Scientist: The target is a bacterial type II toxin-antitoxin mRNA interferase toxin of the RelE/StbE family.

Its sequence: MVWTINYSDRALKSLRKMDKQNARRIVDFMDLRIAVAADPRQSGKPLKGELGEFWRYRVGDYRILCEIRDDELVILAATIGHRREVYD

The starting minibinder: SIREAYLRLLREAARDPGKREDAEEALRIEREKARFPPGDPSVEYQRLLARALRIRKRLYPSFSPEGQRILEAADAAAQRALSRNVRRLIRSQ

Modelled complex:
Amino acid sequence: MVWTINYSDRALKSLRKMDKQNARRIVDFMDLRIAVAADPRQSGKPLKGELGEFWRYRVGDYRILCEIRDDELVILAATIGHRREVYD
Amino acid sequence: SIREAYLRLLREAARDPGKREDAEEALRIEREKARFPPGDPSVEYQRLLARALRIRKRLYPSFSPEGQRILEAADAAAQRALSRNVRRLIRSQ
């Protein structure tokens, strides 16, 4: 089973702003570890609070907030941010 | 090619009353995708990919193993194209 990785406009904007090495590490992580995982929820953690059904992954100092859409086999990277900014 | 095999599979499925509605919708999505570069990273294109995946998931059990391999190959090719263009977008700054 292979998941399709999608990126929100916000996430794409973040990838364009950060340095290229970190942006590549994040895209590699999504493509090589998350997209091919039998269970994408086996790593990462659920996000607490009112965000609901989001899943959070960590790559270096960055956090990737994802929506996992089981009925479409899509994982949407909704927000990507540096750990000093917004998320725990 | 994978795309040609996929389109042929959909056209054949469209002749089967049990698969027709899903197959015709998938064909419409492929026509809409032609307005974009392959693997375009825009949200609109990504939404088309997601709609097509949902349809292929519904159709998957109704196909032979060969048809299933074609659907899987189409999914993999679409993901590879999107990933390639996201990486190209990162490099362009």
């Amino acid at each position: 089973m292979v998941w399709t990785i999608n990126y929100s406009d916000r996430a794409l904007k973040s990838l364009r702003k950060m340095d290229k090495q970190n942006a590549r590490r994040i895209v590699d992580f999504m493509d090589l570890r998350i997209a091919v995982a039998a269970d994408p929820r086996q790593s990462g953690k659920p996000l607490k609070g009112e965000l609901g059904e989001f899943w959070r992954y960590r790559v270096g100092d960055y956090r990737i907030l994802c929506e996992i859409r089981d009925d479409e086999l899509v994982i949407l990277a909704a927000t990507i941010g540096h750990r000093r900014e917004v998320y725990d | 090619s994978i795309r040609e095999a996929y389109l042929r599979l959909l056209r054949e499925a469209a002749r089967d009353p049990g698969k027709r509605e899903d197959a015709e919708e998938a064909l419409r999505i492929e026509r809409e995708k032609a307005r974009f570069p392959p693997g375009d990273p825009s949200v609109e294109y990504q939404r088309l990919l997601a709609r097509a995946l949902r349809i292929r998931k519904r159709l998957y059990p109704s196909f032979s193993p060969e048809g299933q391999r074609i659907l899987e190959a189409a999914d993999a090719a679409a993901q590879r194209a999107l990933s390639r263009n996201v990486r190209r977008l990162i490099r362009s700054q």

Every structure and effect on binding discussed here comes from computation, not experiment.

Does the binder gain or lose affinity with L82F?

Colleague: It loses predicted affinity. L82, on helix 4, only grazes target I5 and N6. A bulkier ring may not fit there, though the candidate has no reliable pose to show it.

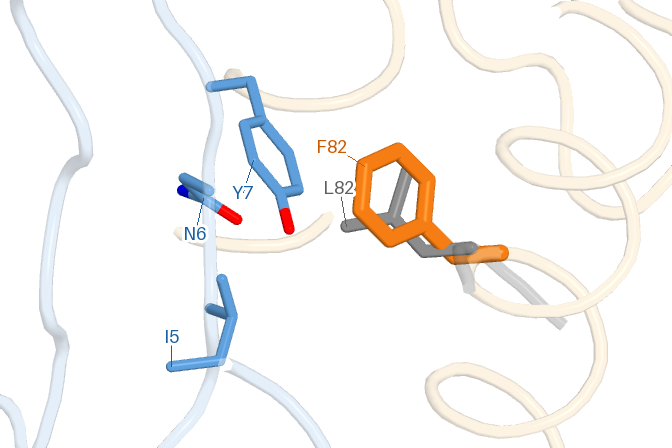
L82F near target I5, N6 and Y7, with the old side chain gray, the new one orange and target residues blue. Dashes in these pictures mark polar contacts in a single prediction; the text follows the consensus of the predictions, so the two can differ.

Scientist: Is R87L a downgrade from the parent?

Colleague: Yes, a predicted downgrade. Binder R87 lies against target V27 and forms salt bridges with D28 and D31. Leucine's placement is uncertain, but losing those bridges probably outweighs relieving repulsion from target R24.

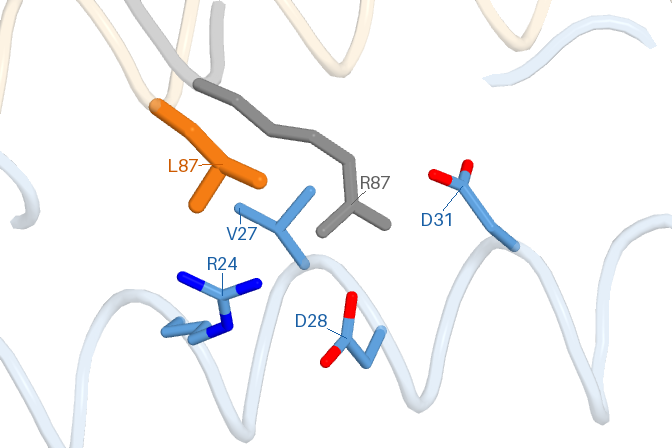
R87L beside target R24, V27, D28 and D31.

Scientist: Before I order L89N, does it hurt binding?

Colleague: Yes, predicted binding suffers. L89, on helix 4, rests against target R16. The model cannot place this candidate reliably, but polar asparagine plausibly covers that arginine's hydrocarbon stem less well.

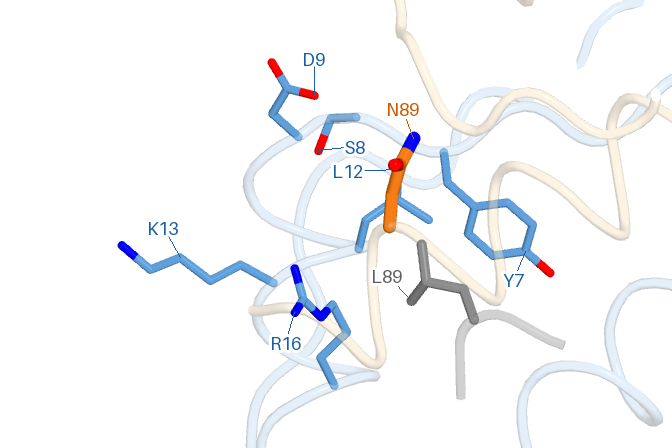
L89N overlaid on the parent's pose, near target L12, K13 and R16.

Scientist: Imagine the parent with only Q93Y changed. How does its affinity compare?

Colleague: It is predicted to be lower. Q93, the binder's last residue, also leans on target R16. Tyrosine's position is unresolved, so the contacts offer no explanation.

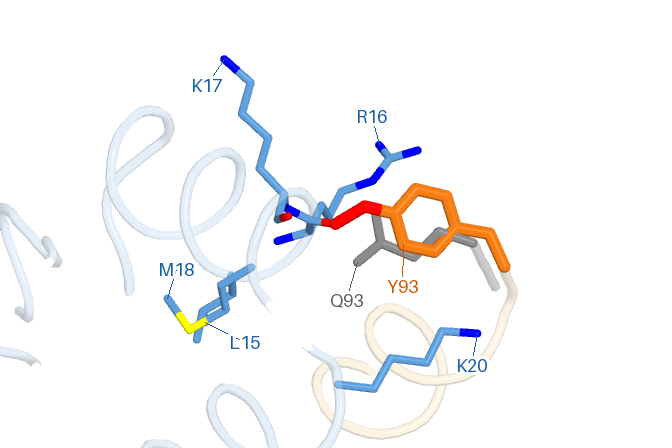
Q93Y near target R16, K17 and K20.

Scientist: How does P41E compare with the parent?

Colleague: It falls short in predicted affinity. P41 sits in a binder loop, just brushing target L12. A charge may be unwelcome beside that leucine, although no dependable pose emerges.

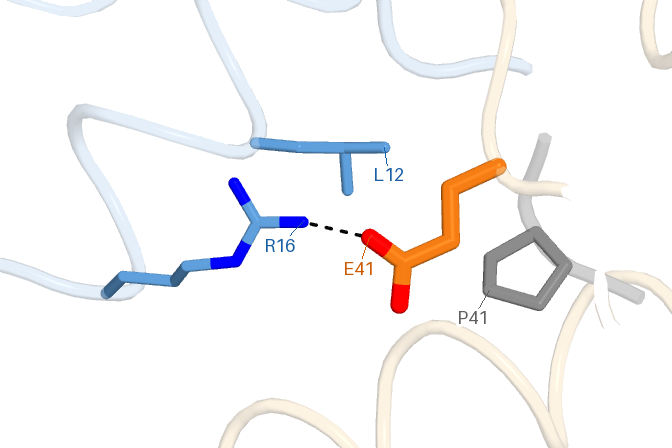
P41E with target L12 and R16.

Scientist: What does V86I do to binding?

Colleague: It weakens it in the prediction. V86, on helix 4, nestles against target Y7 and L12. Isoleucine's contacts are uncertain, but the spot may be too snug for another carbon.

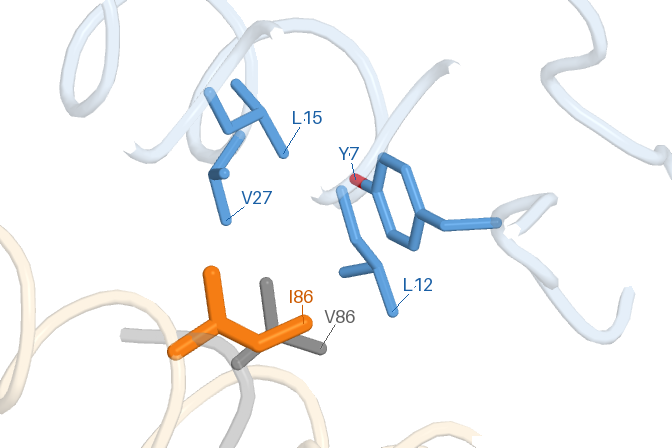
V86I among target Y7, L12, L15 and V27.

Scientist: Does P41F gain or lose affinity?

Colleague: It loses computed affinity, and no trustworthy pose shows what replaces proline's light touch on target L12. Since both charged and aromatic replacements fare worse, proline's shaping of the loop may be what matters.

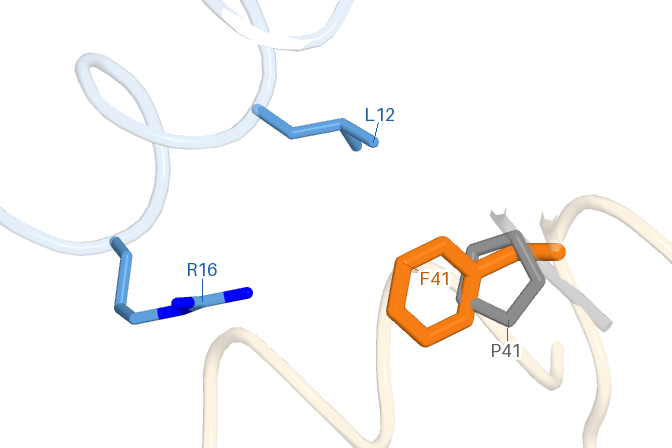
P41F with target L12 and R16.

Scientist: Should I consider S83A a downgrade?

Colleague: Yes, according to the prediction. S83, on helix 4, hydrogen-bonds to target D31. The candidate's arrangement is unclear, but alanine lacks the hydroxyl for that bond, which likely explains the loss.

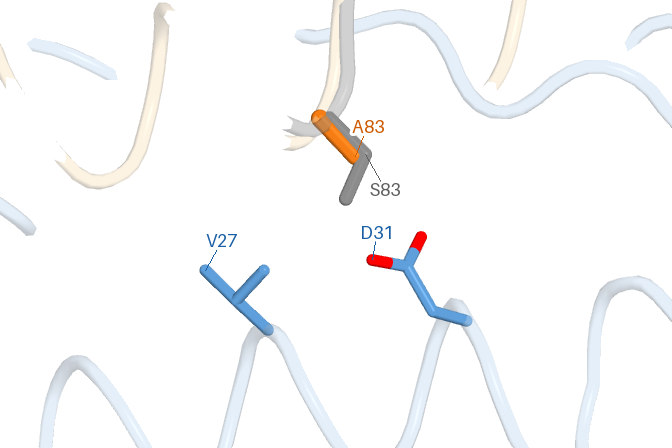
S83A overlaid on the parent's pose, near target V27 and D31.

Scientist: Do K57R and Q79M together hurt binding?

Colleague: No, they are predicted to be essentially neutral. On helix 3, K57 hydrogen-bonds to the backbone of target D70, whereas arginine bonds to the backbone of target V2 and touches L73. On helix 4, Q79 contacts target T4 and I5 and bonds to the I5 backbone, whereas methionine rests on target V2. These trades may cancel, and neither mutation is kept.

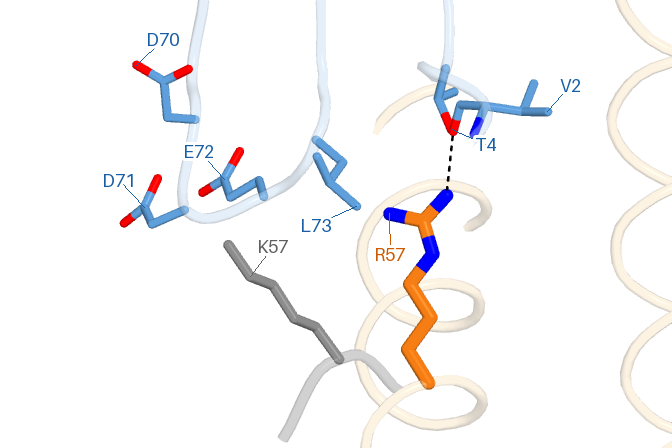
K57R near target V2, D70 and L73.

Scientist: Suppose only Q46L differs from the parent. Where does affinity land?

Colleague: Lower, in the model. Q46, on helix 3, lies along target N6 and Y7 and hydrogen-bonds to the Y7 backbone. Leucine has no settled placement, but its side chain cannot make that bond to the strand, a likely cost.

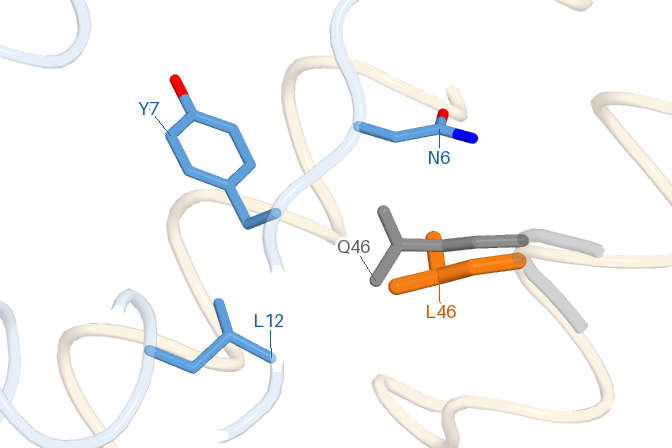
Q46L overlaid on the parent's pose, near target N6, Y7 and L12.

Scientist: How does L53E measure up?

Colleague: Its predicted affinity falls short of the parent's. L53, on helix 3, skims target T4, E72 and V74. Glutamate might be repelled by target E72, though there is no firm pose to confirm this.

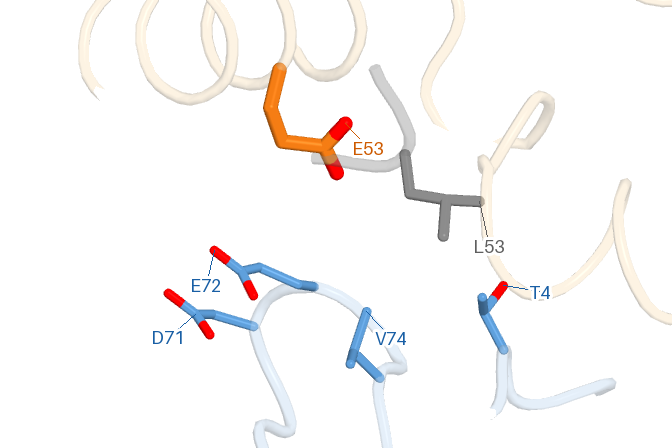
L53E overlaid on the parent's pose, near target T4, D71, E72 and V74.

Scientist: What does combining L82F and R87L do?

Colleague: It weakens predicted binding, as each does alone. The geometry is uncertain, but phenylalanine apparently cannot make up for the lost salt bridges to target D28 and D31.

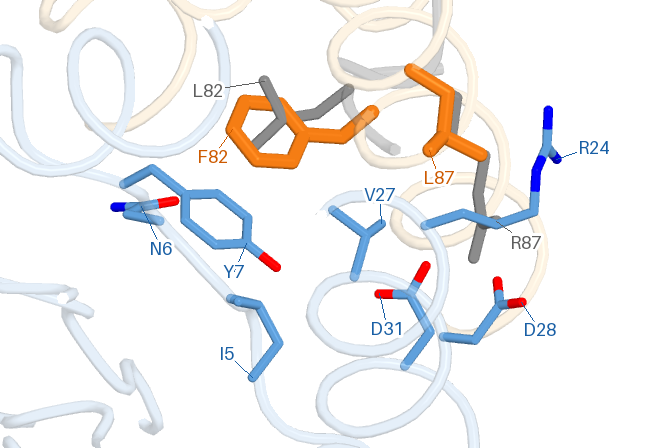
L82F and R87L with target I5, N6, D28 and D31.

Scientist: Does P61D gain or lose affinity?

Colleague: Neither; predicted affinity is about the same. P61, on helix 3, makes no lasting target contact, which may explain the tolerance, although the candidate's pose is doubtful. The starting design remains the parent.

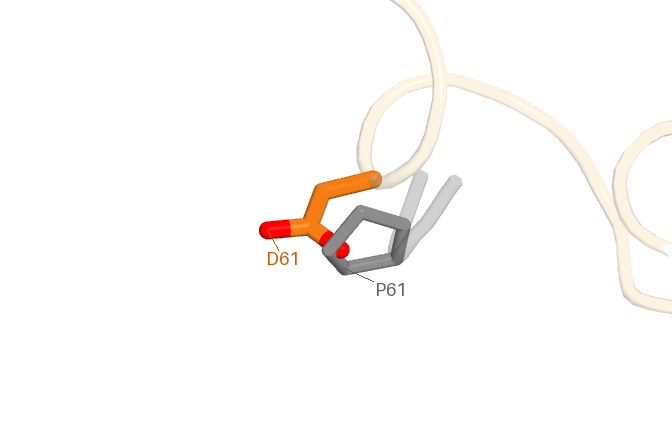
P61D, with no target residue close enough to draw.

Scientist: Is L53Q with L89F a downgrade?

Colleague: No, a large predicted upgrade, and this candidate becomes the parent. Where L53 made only glancing contact, Q53 hydrogen-bonds to target T4. F89 keeps leucine's contact with target R16 and adds target L12, against which binder P41 now also settles.

A neutral amide may suit the spot near target E72 better than glutamate does, and a ring may cover more hydrophobic surface than leucine or asparagine. The mutations arrive together, so neither can take the credit alone.

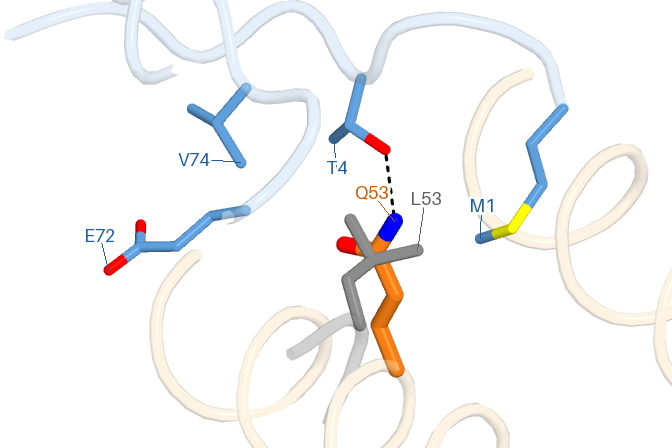
L53Q near target M1, T4, E72 and V74.

Scientist: Before I add I90G to that parent, does it hurt?

Colleague: Yes, predicted binding suffers badly. In the parent, I90 on helix 4 sits against target L15 and A23. No convincing pose emerges with glycine, which removes that hydrophobic side chain and may also loosen the helix.

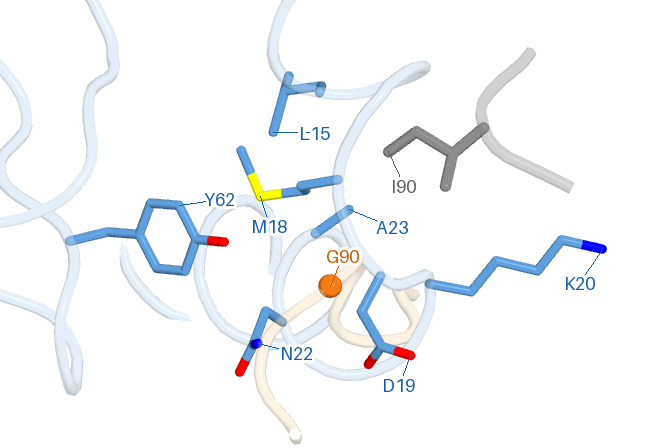
I90G overlaid on the parent's pose, near target L15, K20 and A23.

Scientist: Imagine changing only Q46Y. How does affinity compare?

Colleague: It is predicted to be far lower. Tyrosine's contacts cannot be assigned with confidence. As with leucine, the likely problem is losing the amide that fits against target N6 and bonds to the backbone of target Y7.

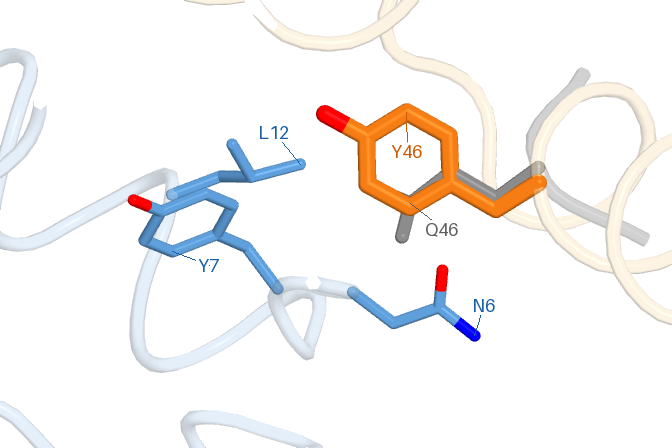
Q46Y beside target N6, Y7 and L12.

Scientist: How does D75S compare with the parent?

Colleague: It far outperforms it in predicted affinity and is carried forward. D75, on helix 4, has no stable target contact, while serine rests against target M1. Elsewhere, binder Q53 gains a hydrogen bond to the backbone of target V2 and contact with target L73, and binder R54 meets target E72. Binder K57 loses a backbone bond to target D71, and binder Q79 leaves target T4. A small, uncharged residue may let the target's N-terminus settle closer.

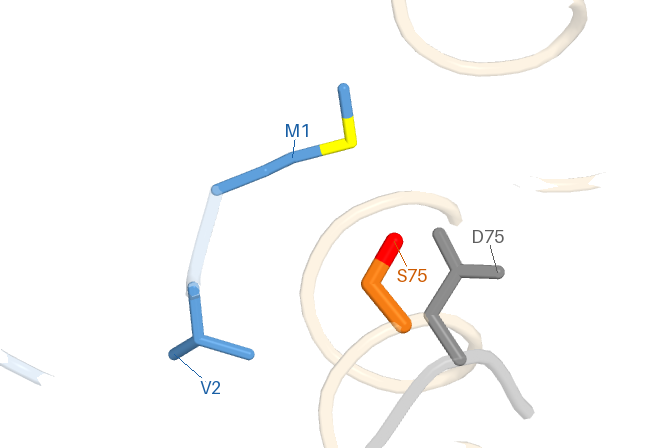
D75S near target M1 and V2.

Scientist: What does V43Q do to binding?

Colleague: It strengthens predicted binding, so it is kept. In the parent, V43 on helix 3 only brushes target Y7, S8 and D9. Glutamine lies against S8 and D9 and hydrogen-bonds to D9 and the Y7 backbone. Its longer reach and amide seem to suit this polar stretch.

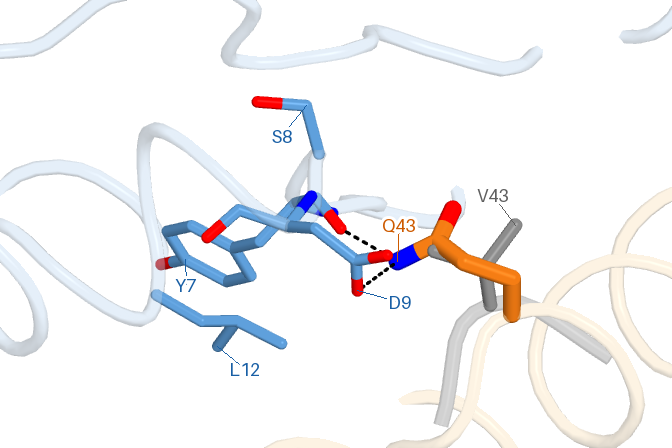
V43Q beside target Y7, S8, D9 and L12.

Scientist: Which design is best overall?

Colleague: The one carrying V43Q, L53Q, D75S and L89F. It is predicted to bind far better than the start, with a confidently modelled interface.

Its sequence: SIREAYLRLLREAARDPGKREDAEEALRIEREKARFPPGDPSQEYQRLLARAQRIRKRLYPSFSPEGQRILEAASAAAQRALSRNVRRFIRSQ

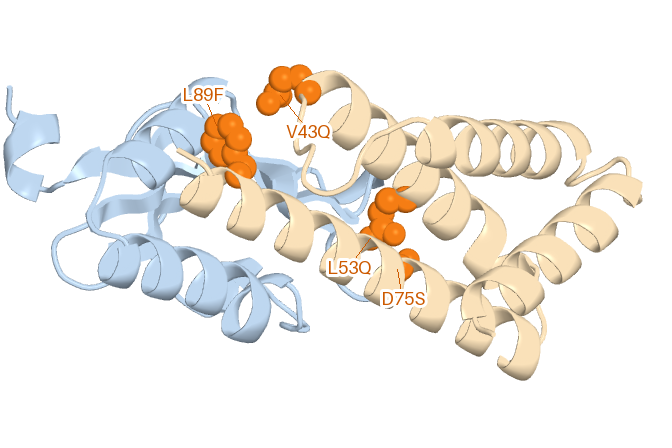
The final complex, with the target pale blue, the binder pale orange and side chains that differ from the start as orange spheres.

Scientist: So what does this target want from a binder?

Colleague: Along the target's strands, the predictions favor neutral amides on binder helix 3. Q43 and Q46 bond to the backbone of target Y7, and Q53 bonds to target T4 and the backbones of V2 and L73. Beside target M1, they prefer serine to aspartate at binder position 75.

On the target's helical face, they favor well-fitted hydrophobic side chains from helix 4: V86 against target Y7 and L12, F89 against target L12 and R16, and I90 against target L15 and A23. The support for F89 and Q53 comes only as a pair. Binder S83 and R87 supply a hydroxyl and a positive charge to the target's acidic D28 and D31 patch, and binder P41 and L82 fare better than the replacements tried.

The predictions argue against acids at binder positions 41 and 53, extra bulk at 82, 86 and 93, asparagine at 89 and glycine at 90, and against giving up the polar contacts of Q46, S83 and R87.